The starting design is a 120-residue nanobody with no settled position on its target, a predicted RNA-binding protein YcfA (dsRBD-like fold, HicA-like mRNA interferase family) from Sphingomonas laterariae. The structures and binding effects described here are plausible, but all are computed rather than measured.

Target sequence: MNVYYLLALAFERVYTIHTKGDEGMKSREVIKILKKAGWIEQRQSGSHKQFRHPDQPERGVVTVPHPKAEMAIGTLKSIEDKSGVALR

Starting nanobody: DVQLVESGGGLVQPGGSLRLSCAASGDTDDIIRMGWYRQAPGKQRELVATINVAGPTKYADSVKGRFTISRDNAKNTVYLQMNSLRPEDTAVYYCNAVAYGYDGKDYNYWGQGTLVTVSS

The predicted pose of the binder on its target:
Amino acid sequence: MNVYYLLALAFERVYTIHTKGDEGMKSREVIKILKKAGWIEQRQSGSHKQFRHPDQPERGVVTVPHPKAEMAIGTLKSIEDKSGVALR
Amino acid sequence: DVQLVESGGGLVQPGGSLRLSCAASGDTDDIIRMGWYRQAPGKQRELVATINVAGPTKYADSVKGRFTISRDNAKNTVYLQMNSLRPEDTAVYYCNAVAYGYDGKDYNYWGQGTLVTVSS
């Protein structure tokens, strides 16, 4: 579906992402999306990174497993629900 | 890597206006925030304004109501509209970008600076 999309980006990177659906989403990409949405990284705790949004304190802390080469769909959904940020 | 090029500095009388521009190139998809800092002679570099790529802005108290930061997402360019300029605004203005690196670390990139002189 996003074939013409591949021409604007590194072909292999974008194509690989789209062929894996949501299972191909890396934790570093999730973290980038959260940071672009204004979430600020706190200190890392073991295998997790924690984020807060200064303008949305009521949402509390959003936790992202990191590093992960592929994030589970359920984990992505949980992060979307807690953060209010679309990841997919 | 991200490269930043500032423009728009110059000499202006008190009460005047200037518009600074900063064009980003390179790995611009990794940019999460851009901003302007300034450094007057003998002083430390200080924050002027930032803009998150999602839109939220922040300003130093000394420039609130006079300066406006904005971003053109399509061009990866940020602007600083400086109105009601005062002699104390005289400084070298630096563009800054914060990018999220492939290694999971935040990286700061700086332009070369553009001189703003406010004097009669």

Residues are numbered sequentially along each chain, not by an antibody scheme. Each mutant is made from the best design so far and compared with it.

## Mutant 1: D106H

D106H is predicted to make binding weaker. It replaces a negative charge in the binder's CDR3 loop with a mostly neutral ring. Neither version has a reliable pose, so no contact explains the loss, and the starting design stays.

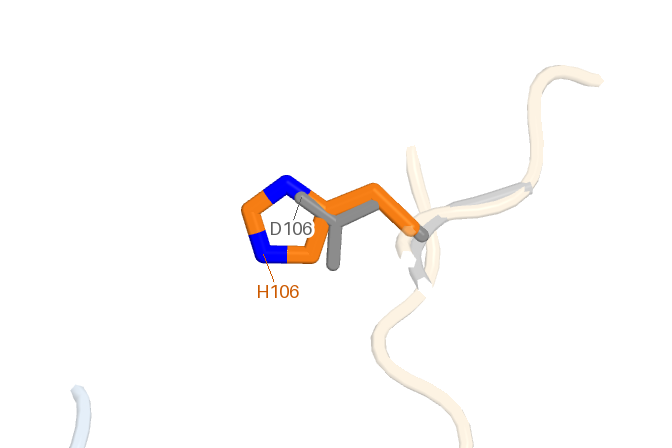
D106H, with the old binder laid onto the new pose, the old side chain gray and the new one orange; target residues, blue when present, are too distant to appear. These views use one predicted model apiece and draw its polar contacts as dashes; the description keeps to bonds found in a majority of the models.

## Mutant 2: Y100R

Carrying Y100R, the binder is expected to attach less firmly. An aromatic CDR3 side chain becomes flexible and positively charged. The binder's placement remains uncertain, leaving the cause open, and Y100 is kept.

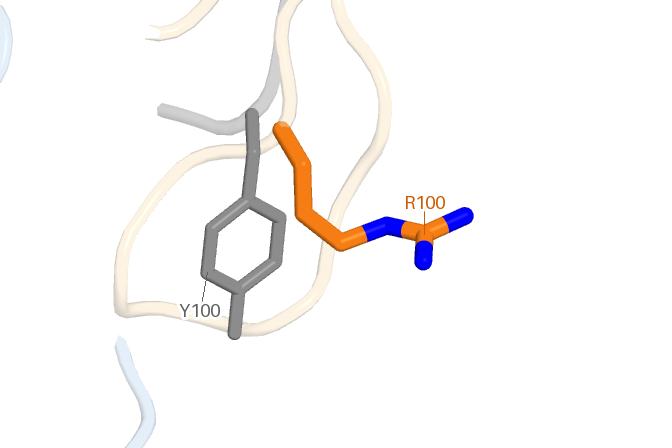
Y100R, with the old binder laid onto the new pose and no target residue near enough to draw.

## Mutant 3: V53I+Y100P

The computed outcome of V53I+Y100P is a loss of binding. Isoleucine adds a little bulk to CDR2, while proline removes an aromatic ring and constrains the CDR3 backbone. Without a dependable pose or separate tests, neither can be blamed. Both are dropped.

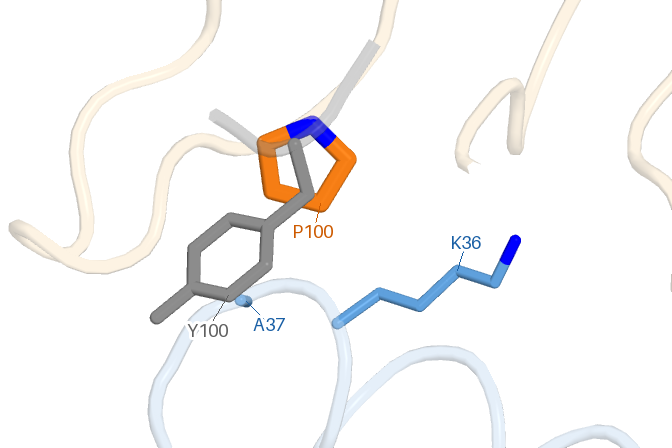
Y100P with target K36 and A37, the old binder laid onto the new pose.

## Mutant 4: Y100W

Y100W makes the modelled binding weaker. Tryptophan keeps this CDR3 position aromatic and enlarges it, but the binder still finds no definite site, so there are no contacts to interpret. Tyrosine stays.

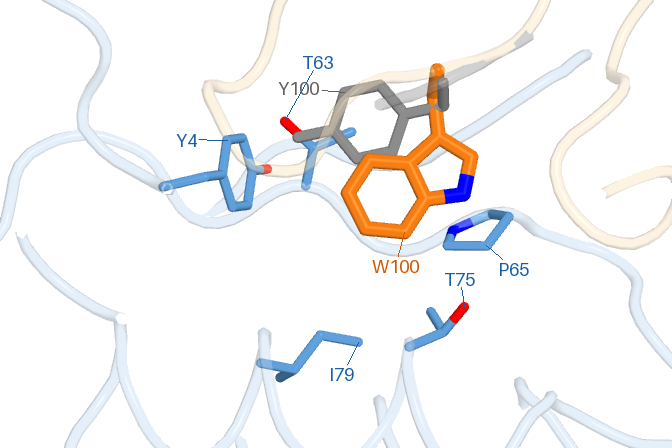
Y100W with target Y4, T63, P65, T75 and I79, the old binder laid onto the new pose.

## Mutant 5: A54Y+D106Q

With A54Y+D106Q, the binder is predicted to hold the target less firmly. CDR2 gains a large ring and CDR3 loses a negative charge. The pose is again unresolved and the two effects cannot be separated, so the starting design remains the best so far.

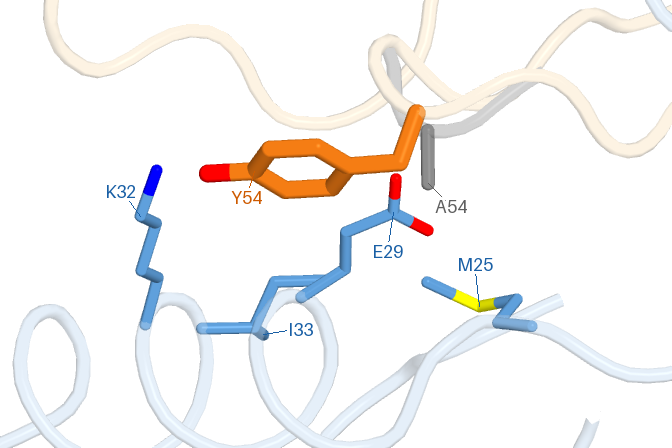
A54Y with target M25, E29, K32 and I33, the old binder laid onto the new pose.

## Mutant 6: P56A

The predicted outcome of P56A is a gain in binding. The binder now takes a definite pose against a target helix rich in positive side chains: R28, K32, K35 and K36. Yet its new A56, in CDR2, makes no lasting contact with the target. Proline restricts the backbone, so removing it may let the neighbouring loop residues fit the helix. P56A is carried forward.

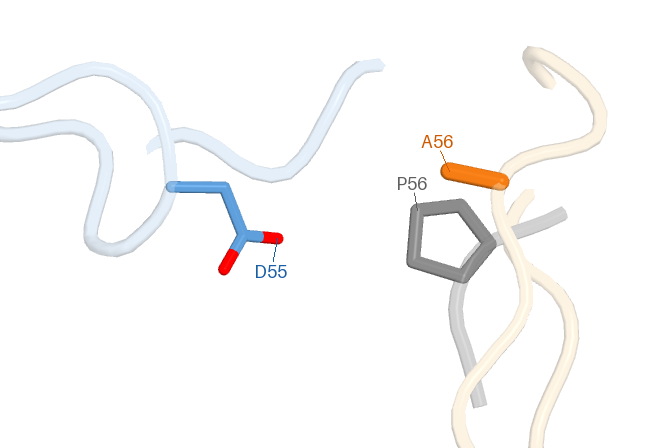
P56A with target D55.

## Mutant 7: K105S

K105S makes predicted binding much weaker. The binder's K105, in CDR3, has no consistent partner on the target, yet with the short, neutral serine the pose becomes uncertain. The contacts do not explain this, and the mutant is set aside.

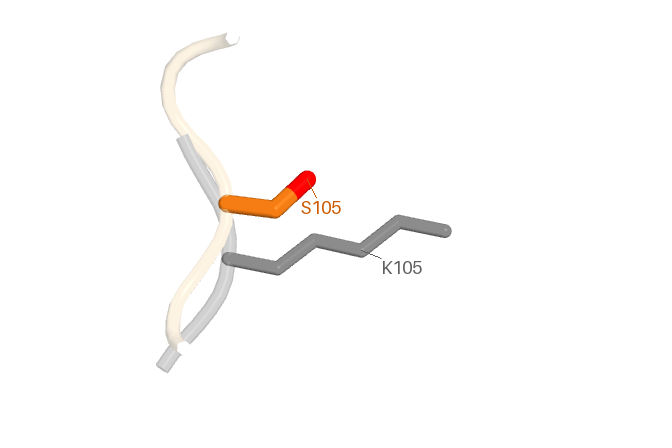
K105S, with no target residue close enough to show.

## Mutant 8: Y100G+Y102Q

Carrying Y100G+Y102Q, the binder is expected to attach far less firmly. Its Y100 lies against target R28, I31, K32 and K35 and makes a backbone hydrogen bond to R28, while its Y102 also rests on that arginine. Aromatic rings suit this surface because lysine and arginine have hydrocarbon stems beneath their charged tips. Removing both rings probably costs that packing, and no clear pose survives. Both tyrosines are kept, though their separate shares are unknown.

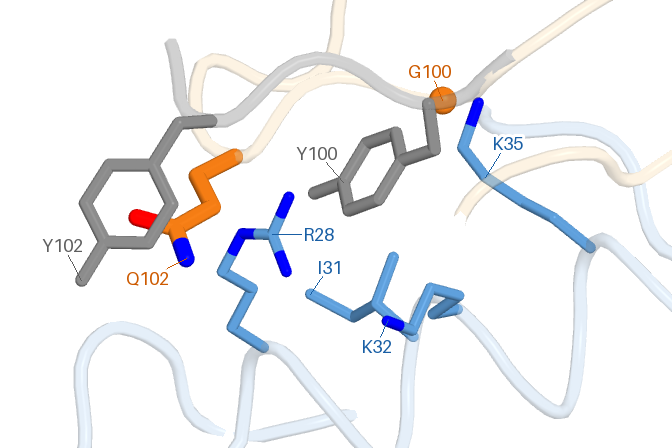
Y100G+Y102Q laid onto the earlier design's pose, with target R28, I31, K32 and K35.

## Mutant 9: D30N+N52Q

The modelled outcome of D30N+N52Q is a large loss of binding. D30, in CDR1, forms a salt bridge with target K32, whereas N52, in CDR2, only grazes target K36, A37 and G38. The mutant has no reliable pose. Asparagine keeps aspartate's shape without its charge, making the lost salt bridge a reasonable suspect, but N52Q may also contribute. Neither is retained.

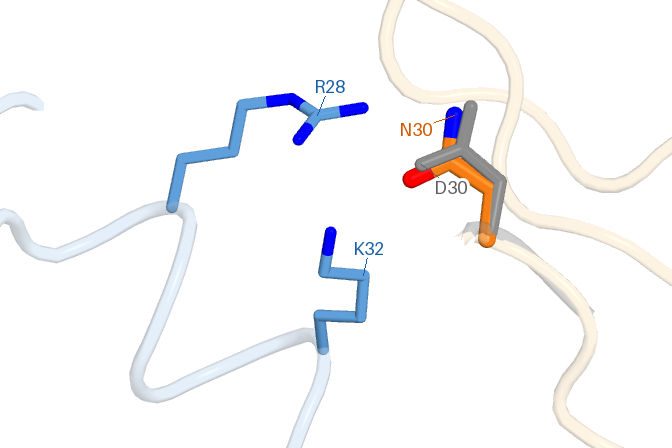
D30N laid onto the earlier design's pose, with target R28 and K32.

## Mutant 10: N52W+Y100Q

N52W+Y100Q leaves predicted binding about the same. The binder's W52 lies against target K36 and G38, which asparagine only brushed. Its Q100 loses some of tyrosine's packing but still meets target K32, and hydrogen-bonds to K35 and the backbone of R28.

Elsewhere, binder A54 and D106 gain packing against target A37 and K35, respectively, while target K36 loses its packing with binder I32 and its backbone hydrogen bond with binder V53. Gains and losses appear to cancel, and the P56A design remains the best so far.

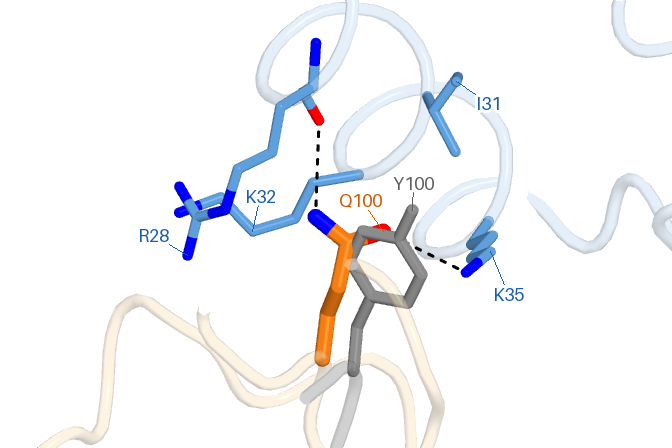
Y100Q with target R28, I31, K32 and K35.

## Mutant 11: N52F+Y100D

With N52F+Y100D, the binder is predicted to attach less firmly. Its F52 rests on target G38 and I40, its A54 meets target A37, and its D100 packs against target K35 and forms a salt bridge with it. However, tyrosine's contacts with target R28, I31 and K32 disappear, as does a salt bridge from binder D29 to target K36. The new contacts apparently fail to make up for the old, and the pair is dropped.

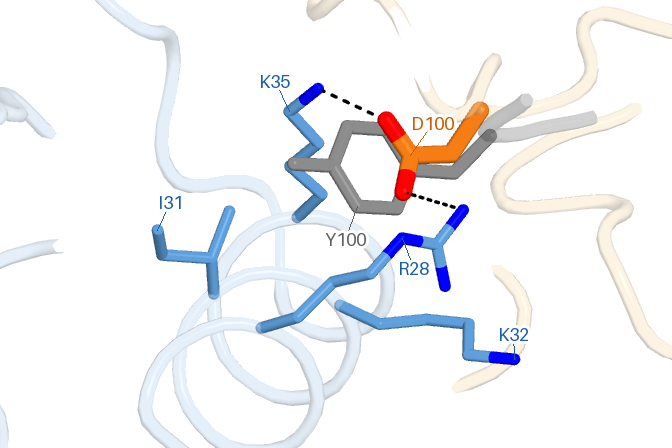
Y100D with target R28, I31, K32 and K35.

## Mutant 12: G104D+K105S

The computed outcome of G104D+K105S is a large gain in binding. In CDR3, G104 only skims target E41. D104 instead lies against target K49, on a strand, and H66, in a loop, and hydrogen-bonds to the histidine. A carboxylate is a good hydrogen-bond acceptor and suits a lysine neighbour, so it may add an anchor beyond the helix.

Binder position 105 still has no regular contact. Since K105S alone was strongly unfavorable in the same background, the gain points to G104D, although that substitution is not tested without the serine. Both are carried forward.

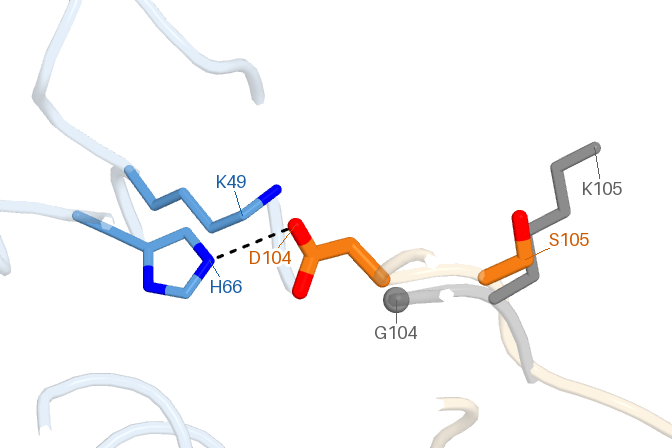
G104D+K105S with target K49 and H66.

## Mutant 13: I32T+Y100W

I32T+Y100W is predicted to make binding much weaker. I32, in CDR1, sits against target K35 and K36, and binder Y100 covers target R28, I31, K32 and K35. The mutant loses its defined pose. Threonine offers less nonpolar surface and tryptophan may be too bulky, so either could be responsible. Neither is kept.

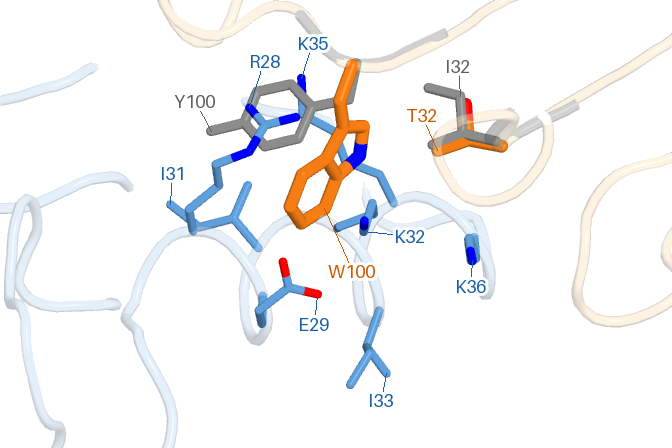
I32T+Y100W laid onto the earlier design's pose, with target residues including R28, I31, K32, K35 and K36.

## Mutant 14: D29F

Carrying D29F, the binder is expected to attach less firmly. This CDR1 position keeps its backbone hydrogen bond to target K36, so that contact does not explain the loss. A negative side chain probably suits the nearby target lysines better than an uncharged ring does. D29 stays.

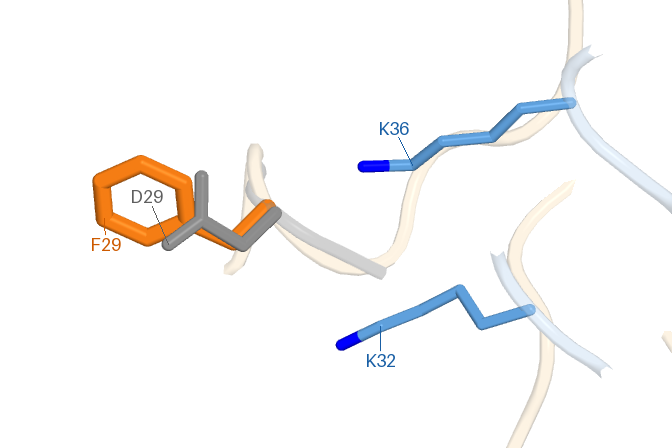
D29F with target K32 and K36.

## Mutant 15: V53G

The predicted outcome of V53G is a gain in binding. Valine's packing against target K36 goes, but the backbone-to-backbone hydrogen bond between this CDR2 position and K36 remains. Binder D29 also comes close to the like-charged target E29. Neither change looks helpful, so the contacts do not account for the gain; glycine's flexibility may let the loop make its hydrogen bond with less strain. V53G is carried forward.

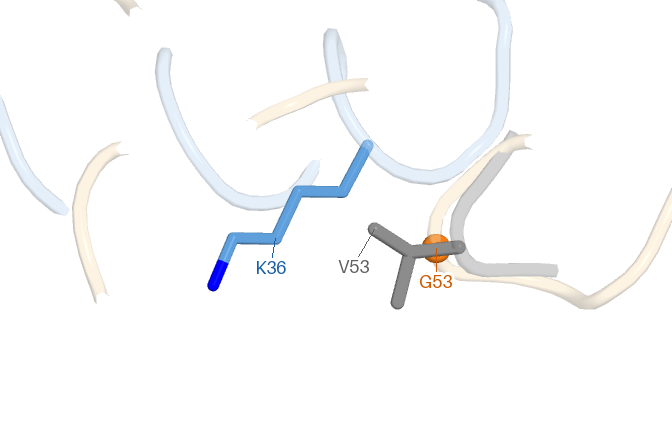
V53G with target K36.

## Mutant 16: N52S+Y100I

N52S+Y100I makes the modelled binding much weaker. Binder S52 replaces asparagine's glancing contacts with a hydrogen bond to the backbone of target K36. Binder I100 keeps the backbone hydrogen bond to target R28, but its packing shrinks to K32 alone.

Nearby in CDR3, Y102 leaves target R28, while D104 gains a salt bridge with that arginine and stops resting on target H66. The lost packing seems to outweigh the new polar contacts, though neither substitution is isolated. Both are dropped.

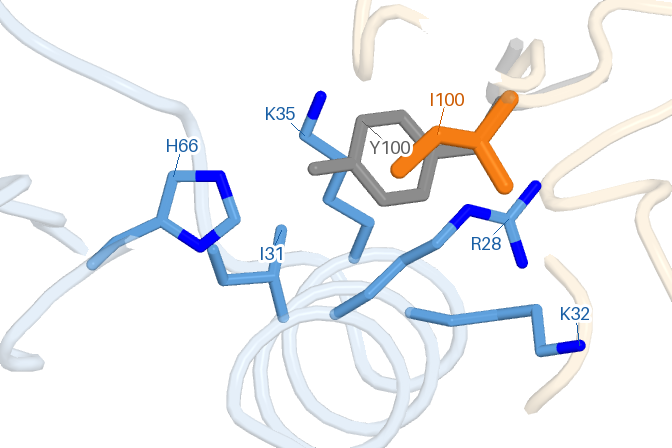
Y100I with target R28, I31, K32, K35 and H66.

## Mutant 17: I31Y+N52K

With I31Y+N52K, the binder is predicted to attach far less firmly. Its I31 lightly touches target K36, and its N52 skims target K36, A37 and G38. The mutant cannot be placed reliably. Extra bulk in CDR1, a positive charge near the target lysine, or both could be the cause, and neither substitution is kept.

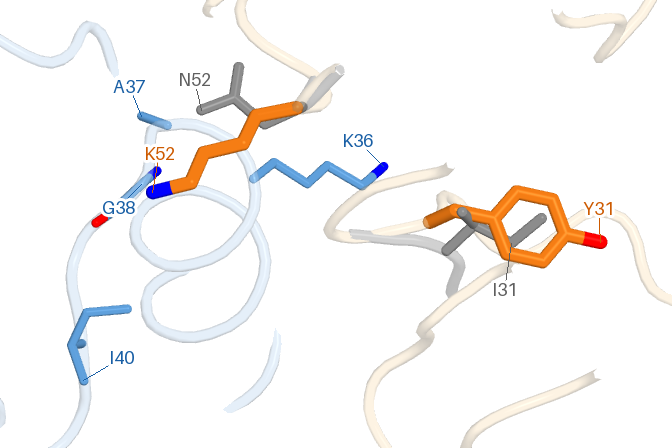
I31Y+N52K laid onto the earlier design's pose, with target K36, A37, G38 and I40.

## Mutant 18: D106R

The computed outcome of D106R is a large loss of binding. D106, in CDR3, forms a salt bridge with target K35, and with arginine there the binder has no settled pose. Reversing the charge probably turns attraction into repulsion. D106 stays.

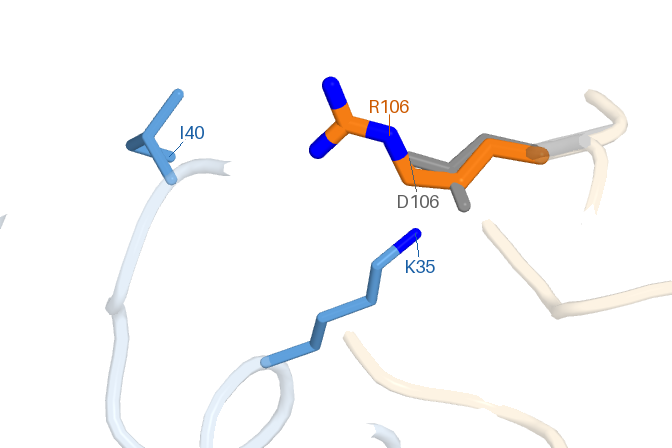
D106R laid onto the earlier design's pose, with target K35 and I40.

## What the target wants

The best design overall is mutant 15, which carries V53G+P56A+G104D+K105S. It has a confidently modelled interface and is predicted to bind far better than the start.

Final nanobody: DVQLVESGGGLVQPGGSLRLSCAASGDTDDIIRMGWYRQAPGKQRELVATINGAGATKYADSVKGRFTISRDNAKNTVYLQMNSLRPEDTAVYYCNAVAYGYDDSDYNYWGQGTLVTVSS

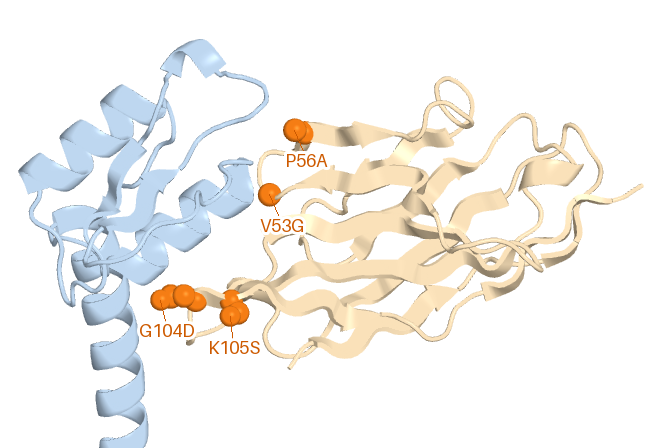
The whole final complex, with the target pale blue, the binder pale orange and the side chains that differ from the start as orange spheres.

The predictions favor acidic side chains around the target's positive helix. Binder D29 forms salt bridges with target K32 and K36, despite the nearby target E29. Binder D30 pairs with target R28 and K32, and binder D106 with target K35. Beyond the helix, an aspartate at binder position 104 reaches target K49 and H66.

They also favor broad packing along that helix: binder Y100 across target R28, I31, K32 and K35, binder Y102 on target R28, and nonpolar binder I32 on target K35 and K36. No mutant replacing Y100 improves predicted binding, although glutamine holds level when paired with N52W. In CDR2, small residues fare best. G53 and A54 hydrogen-bond to the backbone of target K36 through their own backbones, and alanine is preferred to proline at position 56.

The predictions argue against removing or reversing the binder's negative charges at this interface, or trading its aromatic packing for an isolated salt bridge or hydrogen bond. They also counsel care with loop positions such as 56 and 105, which can change predicted binding without any steady contact of their own.